# Reshaping a minibinder against a flagellar protein domain

The target is a flagellar basal-body/hook protein C-terminal domain-containing protein from Gammaproteobacteria, and the sequence here may cover just one domain. The binding site is mostly helical, with strands and loops at one edge.

Target sequence: MSESTSEIIKVSMAQQMATTELAAMNIAKANIPLSKSEAAEYKSLFQSAMVKAGANQEALQQAKPIKTVFEPTNPLADENGNVLYANIDVADEFIKMTLAKRAYEANIRVYNNLSTMRSKALELGK

Starting binder, 87 residues: DKAFLRKYIRRLENAKNASEGRDVLRELVEAIEAGEEGSDLVTPRTLDNFKHLLAWLDDHAGNPASERIDMIIVRLVIELLKNQLAQ

Structure prediction before any mutation:
Amino acid sequence: MSESTSEIIKVSMAQQMATTELAAMNIAKANIPLSKSEAAEYKSLFQSAMVKAGANQEALQQAKPIKTVFEPTNPLADENGNVLYANIDVADEFIKMTLAKRAYEANIRVYNNLSTMRSKALELGK
Amino acid sequence: DKAFLRKYIRRLENAKNASEGRDVLRELVEAIEAGEEGSDLVTPRTLDNFKHLLAWLDDHAGNPASERIDMIIVRLVIELLKNQLAQ
Repeated sequence: MSESTSEIIKVSMAQQMATTELAAMNIAKANIPLSKSEAAEYKSLFQSAMVKAGANQEALQQAKPIKTVFEPTNPLADENGNVLYANIDVADEFIKMTLAKRAYEANIRVYNNLSTMRSKALELGK
Repeated sequence: DKAFLRKYIRRLENAKNASEGRDVLRELVEAIEAGEEGSDLVTPRTLDNFKHLLAWLDDHAGNPASERIDMIIVRLVIELLKNQLAQ
């Protein structure tokens, strides 16, 4: 029981690390200007991931995986001064990271408490 | 000249722990806001990201349990600087 619970906590902590890594990757992607071909590739990958997650055609049509930003000095700017970016909600990614950090810290405390309880139980069963 | 970017990339890569990385990030934000030579290569969008990441690292600063997760953020700051360097 307690060792099985400890393994579940470890898996949860690994998931929280992965969540933070993915959010960090998304924040980095949000800051990279995209060529037209790179934007098409990102859009294709985004739509494929949506289909794999069970998204219907209405969700696919409403998705806007690419956004346009006015940055006329950017080398990738088009003739109207517009640059393509992955449409990533950076504020949402920061929220995900914050929640993951708080959960990670809480899980370390739970894990340590379970280890202490296990050590005391082994002492009593001597 | 990209010396500003390379300086802070090197300092962050040499940080021994997340606390040192946070201190370097704070200096970086202050340098950009003060208009240090070469700091204009950092876009306003990237500066805004640095400020949010600094606040994130300040939350529960110095907690050893958070070292691994905080190091993800230090690496993100390095990546954001390298992206600016490549532009």

The binder meets this site mainly through its third and fourth helices. Every structure and verdict on binding here comes from computation, with nothing measured. Each mutant carries substitutions in the binder and is compared with the parent sequence, the best design so far.

## 1. Asn49Gln/Ala65Asp/Arg68Phe

Asn49 hydrogen-bonds to target Asn31, while Ala65 and Arg68 rest against target Ile108 and Met17, respectively. The mutant is expected to be a weaker binder. Those contacts survive and Asp65 adds a salt bridge to target Arg109, but binder Ile72 and Glu79 lose contact with target Met17 and Ala28. The fourth helix may sit less well, though no single substitution can be blamed.

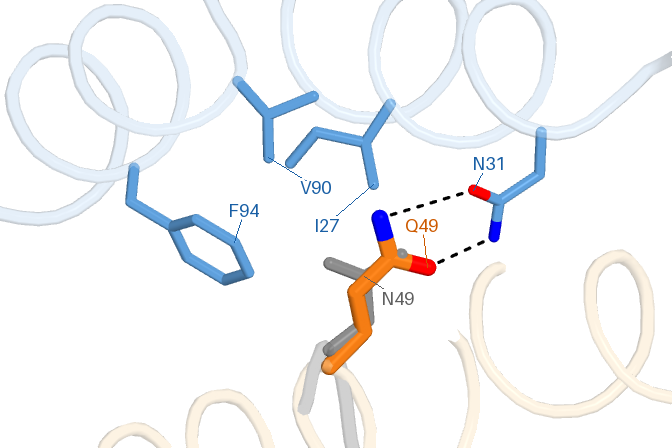
Asn49Gln near target Asn31 and Phe94, with the old side chain gray, the new one orange and target residues blue. Here and below, any dashes link polar atoms that lie close in one sampled model; some don't hold up in repeat predictions, and the text doesn't count them.

## 2. Trp56Tyr

Trp56, on the third helix, lies against target Met97, Thr98 and Lys101, with a backbone hydrogen bond to the last. A stronger binder is expected, and this mutant becomes the parent sequence. Tyrosine keeps these contacts, while binder Asn49 reaches target Phe94 and Arg45 loses its hydrogen bond to target Ala30. The smaller ring may let the helix settle more comfortably.

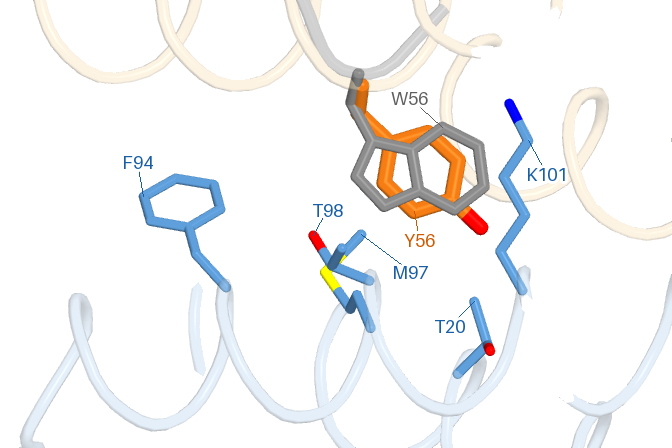
Trp56Tyr among target Phe94, Met97, Thr98 and Lys101.

## 3. Leu53Trp/Tyr56Lys/Arg68Val

Leu53 touches target Phe94, Tyr56 covers the patch around target Met97, and Arg68 meets target Met17. This combination is expected to be a far weaker binder. No reliable complex emerges, so new contacts cannot be read. Crowding at 53, or a positive charge near target Lys101, could be responsible.

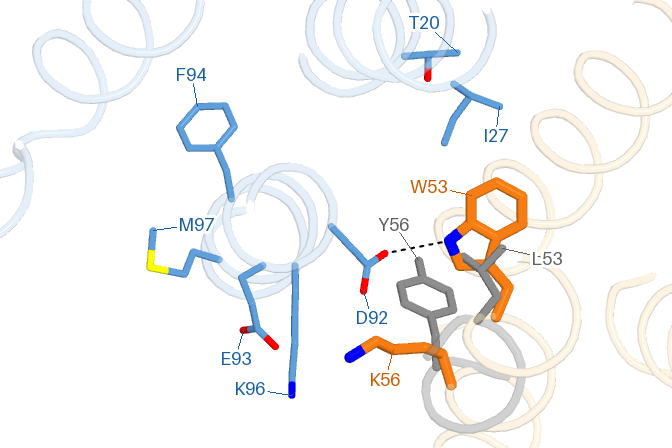
Tyr56Lys and Leu53Trp near target Ile27, Phe94 and Met97.

## 4. Asn49Ser/Leu53Ala/Ile73Ala

Asn49 bonds to target Asn31 and, like Leu53, touches target Phe94, while Ile73 meets target Met97. The mutant is expected to be a stronger binder, so all three substitutions enter the parent sequence.

Ser49 retains the hydrogen bond, Ala53 still touches target Phe94, and Ala73 only grazes target Met97. Binder Thr46 gains a backbone hydrogen bond to target Asn31, and His52 reaches target Ala91. Binder Arg45 regains its bond to target Ala30 but loses a salt bridge to target Glu71. Smaller side chains may together allow a closer fit, though their separate effects are unknown.

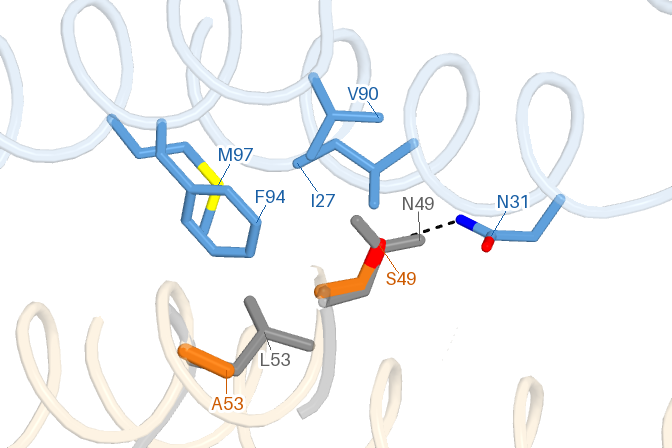
Asn49Ser and Leu53Ala near target Asn31, Phe94 and Met97.

## 5. Ile69Val

Ile69, on the fourth helix, nestles among target Met17, Thr20, Lys101 and Tyr104. The mutant is expected to be a comparable binder, and the parent sequence stays. Valine loses only target Thr20, suggesting that a shorter branched side chain covers enough of this surface.

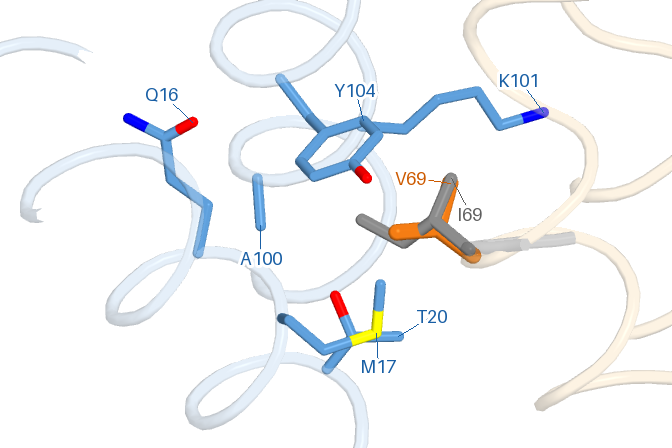
Ile69Val among target Met17, Thr20, Lys101 and Tyr104.

## 6. Arg45Val/Thr46Gln/Leu76Met

Arg45 hydrogen-bonds to the target's Ala30 backbone and lies by its Lys67, Glu71 and Tyr85. Thr46 bonds to target Asn31, and Leu76 touches target Ala24, Ile27, Ala28 and Phe94. Predicted binding is essentially unchanged, so nothing is adopted. Val45 trades the hydrogen bond and a like-charge neighbour for contact with target Asn31 and Val69. Gln46 keeps its backbone bond, and Met76 loses target Ala28. Gains and losses may cancel.

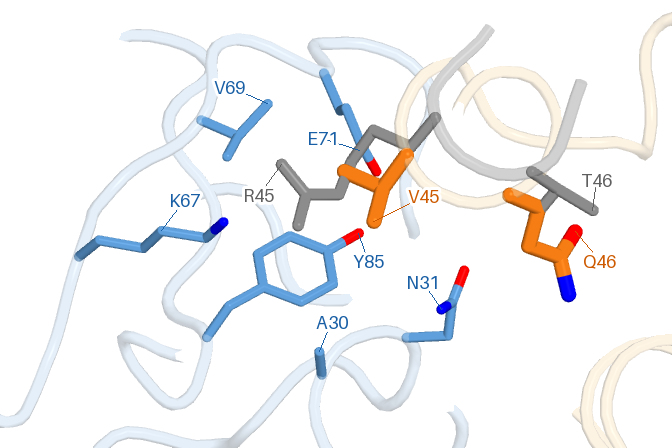
Arg45Val and Thr46Gln near target Asn31, Val69 and Tyr85.

## 7. Asp59Arg

Asp59, in a binder loop, makes a salt bridge with target Arg102 and a backbone hydrogen bond to target Lys101. The mutant is expected to be neither a stronger nor a weaker binder, and is set aside. Arg59 keeps the backbone bond and lies against target Arg102 despite their like charges, so the salt bridge seems dispensable.

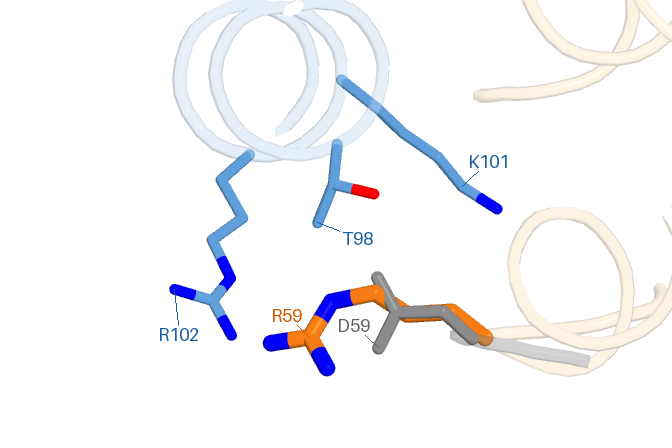
Asp59Arg beside target Thr98, Lys101 and Arg102.

## 8. Tyr56Phe

Tyr56 now touches target Phe94, Met97, Thr98 and Lys101. An equivalent binder is expected, and tyrosine stays. Phenylalanine reproduces these contacts and the backbone hydrogen bond, which suggests that the ring matters more than its hydroxyl.

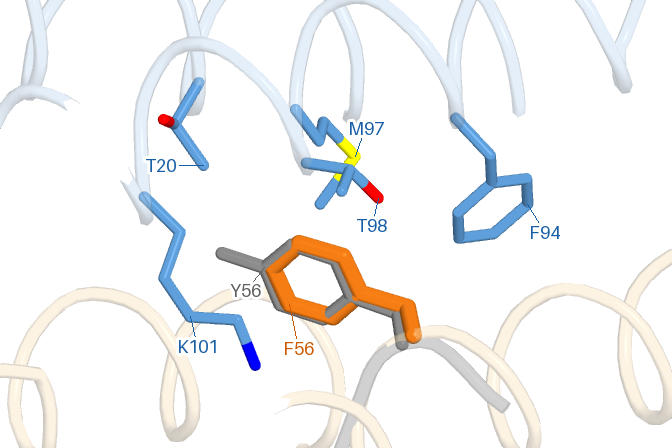
Tyr56Phe among target Phe94, Met97, Thr98 and Lys101.

## 9. Asp70Asn

Asp70, on the fourth helix, forms a salt bridge with target Lys101. Expected binding holds level, leaving the parent sequence in place. Asparagine hydrogen-bonds to the same lysine, so a neutral partner of similar size apparently suffices.

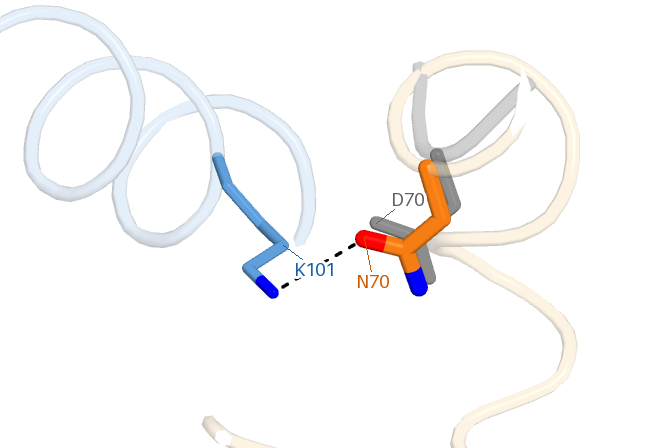
Asp70Asn beside target Lys101.

## 10. Arg68Tyr/Asp70Gln/Ala73Met

Arg68 only brushes target Met17 and Tyr104, Asp70 pairs with target Lys101, and Ala73 grazes target Met97. The result is expected to be a weaker binder. Tyr68 leans on target Met17 and Met73 on target Phe94 and Met97, while Gln70 scarcely reaches the lysine. Binder Thr46, His52 and Tyr56 each lose a contact, so the added bulk may displace the third helix.

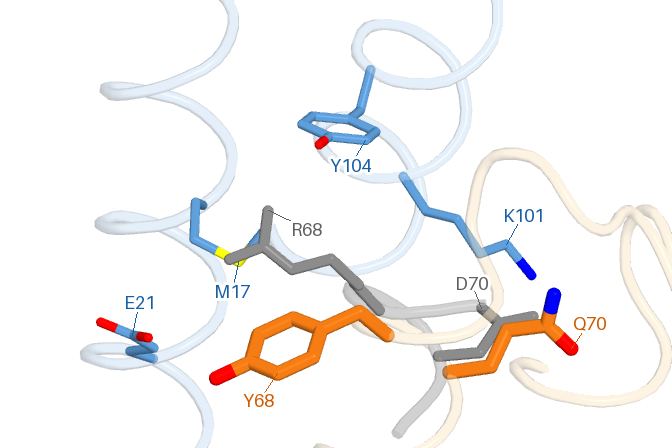
Arg68Tyr and Asp70Gln near target Met17, Lys101 and Tyr104.

## 11. Asp59Asn/Ala73Gln/Arg75Leu

Asp59 engages target Lys101 and Arg102, while Ala73 and Arg75 lightly touch target Met97 and Glu21, respectively. A much weaker binder is expected, and its placement is too uncertain to assign contacts. Since position 59 tolerates even arginine, suspicion falls on the larger, polar Gln73 or on Leu75, though neither is tested alone.

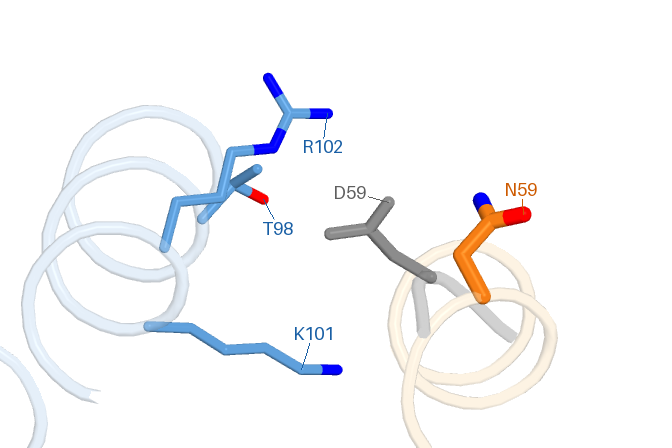
Asp59Asn, overlaid on the parent sequence's pose, near target Lys101 and Arg102.

## 12. Arg45Lys

Arg45 bonds to the target's Ala30 backbone and touches its Glu71 and Tyr85. The mutant is expected to be about as strong a binder and is not retained. Lysine keeps the hydrogen bond and the target Tyr85 contact, and still sits near target Lys67. Either long, basic side chain seems to serve.

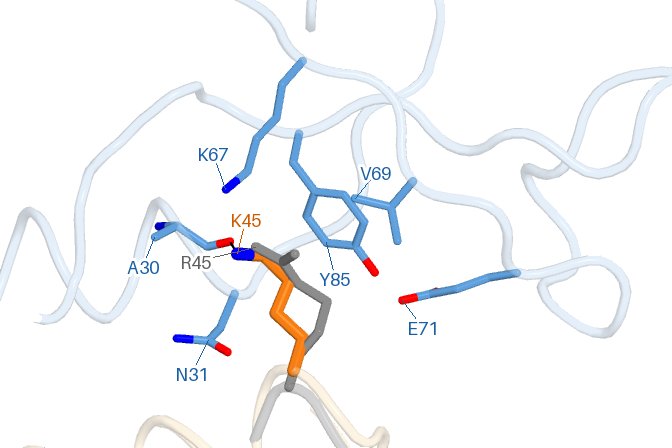
Arg45Lys near target Ala30, Lys67, Glu71 and Tyr85.

## 13. Leu76Ala

Leu76 spans target Ala24, Ile27, Ala28 and Phe94. No real change in binding is predicted, and leucine remains. Alanine touches only target Ala24, but binder Leu80 picks up target Ile27, and the bonds around target Asn31 rearrange. Neighbours may compensate for the lost bulk.

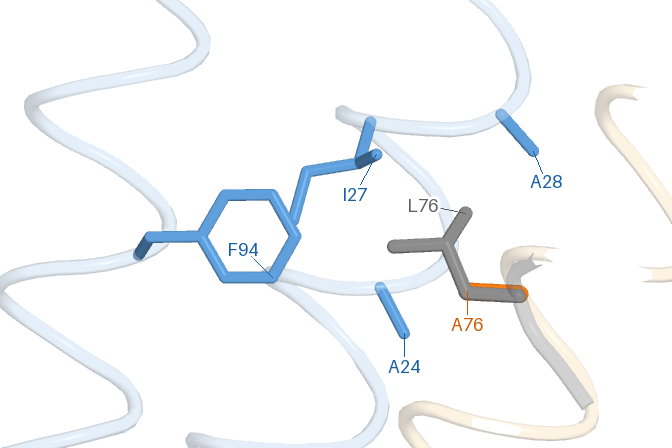
Leu76Ala among target Ala24, Ile27, Ala28 and Phe94.

## 14. Ile72Val

Ile72 rests on target Met17, Thr20 and Glu21. The mutant is expected to be a similar binder, so it goes no further. Valine gives up only target Met17, a contact that apparently contributes little.

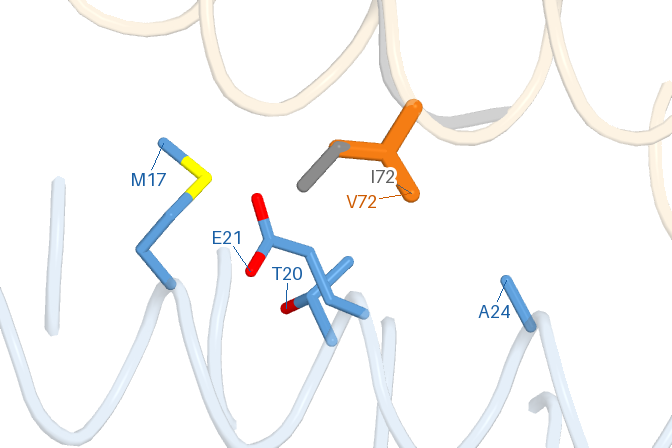
Ile72Val near target Met17, Thr20 and Glu21.

## 15. Arg45Gly/Ser66Val/Leu80Arg

Arg45 bonds to target Ala30, Ser66 hydrogen-bonds to target Glu105, and Leu80 touches target Ala28 and Asn31. Here a weaker binder is expected. Gly45 makes almost no contact, and Val66 lacks a hydroxyl for the glutamate. Arg80 bonds to target Asn31, but binder Thr46 and Ser49 no longer do, and His60 loses its bond to target Glu105. Disrupted hydrogen bonding at both ends of the site is a plausible cause.

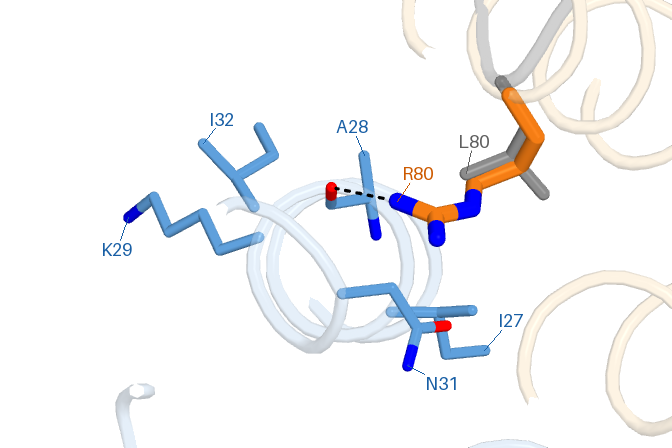
Leu80Arg near target Ala28, Asn31 and Ile32.

## 16. Arg68Gln

Arg68 skims target Met17 and Tyr104. Expected binding matches that of the parent sequence, which is kept. Glutamine makes equally faint contact, suggesting that this peripheral position needs no charge.

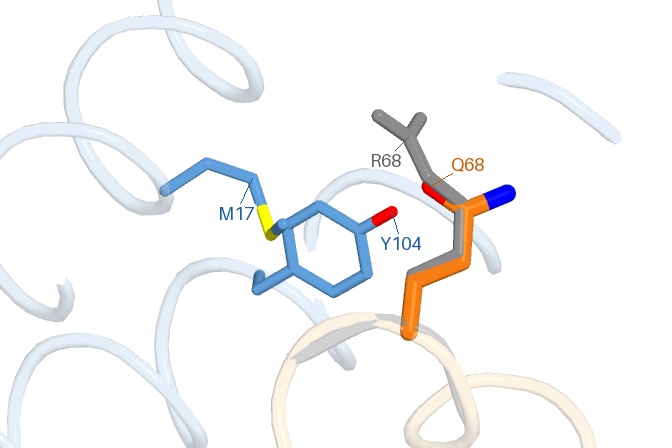
Arg68Gln beside target Met17 and Tyr104.

## 17. Ile69Val/Asp70Ser/Leu76Lys

Ile69 sits between target Met17 and Tyr104, Asp70 pairs with target Lys101, and Leu76 covers the patch around target Ile27. The mutant is expected to be a far weaker binder, and no dependable binding arrangement is found. Val69 is tolerated alone, so a lysine on the nonpolar patch is a likely cause, although Ser70 may contribute.

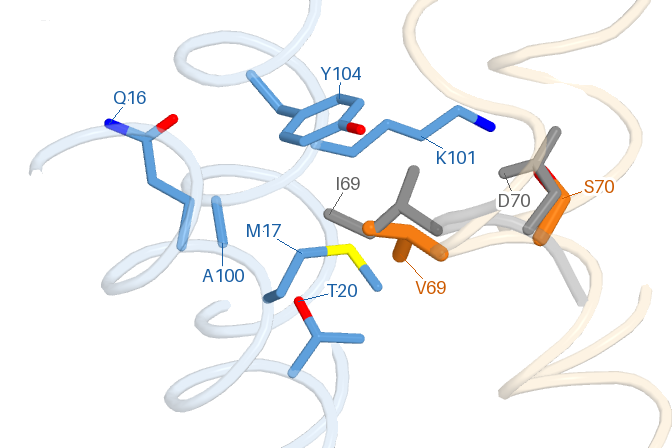
Ile69Val and Asp70Ser, overlaid on the parent sequence's pose, near target Met17, Lys101 and Tyr104.

## The resulting design

The best design is mutant 4, which carries Asn49Ser/Leu53Ala/Trp56Tyr/Ile73Ala relative to the start. It is expected to be a stronger binder than the starting design, and its interface is modelled with confidence.

Final sequence: DKAFLRKYIRRLENAKNASEGRDVLRELVEAIEAGEEGSDLVTPRTLDSFKHALAYLDDHAGNPASERIDMIAVRLVIELLKNQLAQ

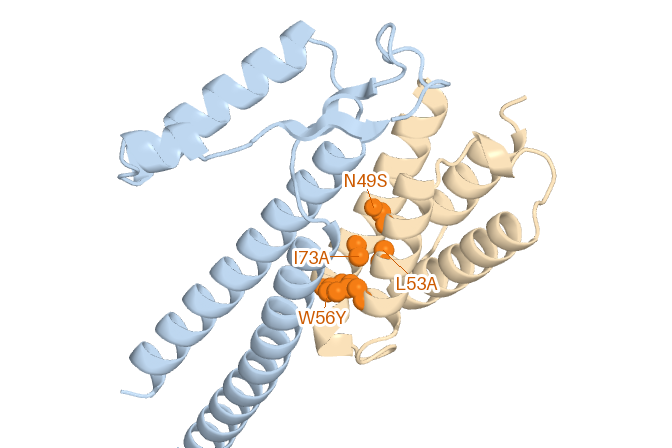
The whole final complex, with the target pale blue, the binder pale orange and side chains that differ from the start as orange spheres.

## What this target wants

The predictions favor a compact, nonpolar centre. Binder position 56 suits tyrosine or phenylalanine, rather than tryptophan, against target Phe94, Met97, Thr98 and Lys101. Small residues at 49, 53 and 73 are favored as a set. Nonpolar side chains at 69, 72 and 76 cover the target helix running from Met17 to Ala28, and each can be shortened individually.

Around this centre, the predictions favor keeping hydrogen bonds from binder positions 46 and 49 to target Asn31, from 60 and 66 to target Glu105, and from 70 to target Lys101. The charges at 59, 68 and 70 each appear optional.

Be wary of larger residues at binder positions 53 and 73, aromatics at 68, positive charges at 56, 76 or 80, and stripping the polar side chains from 45 and 66 together. These warnings all come from combined substitutions, so they remain inferences about predicted binding.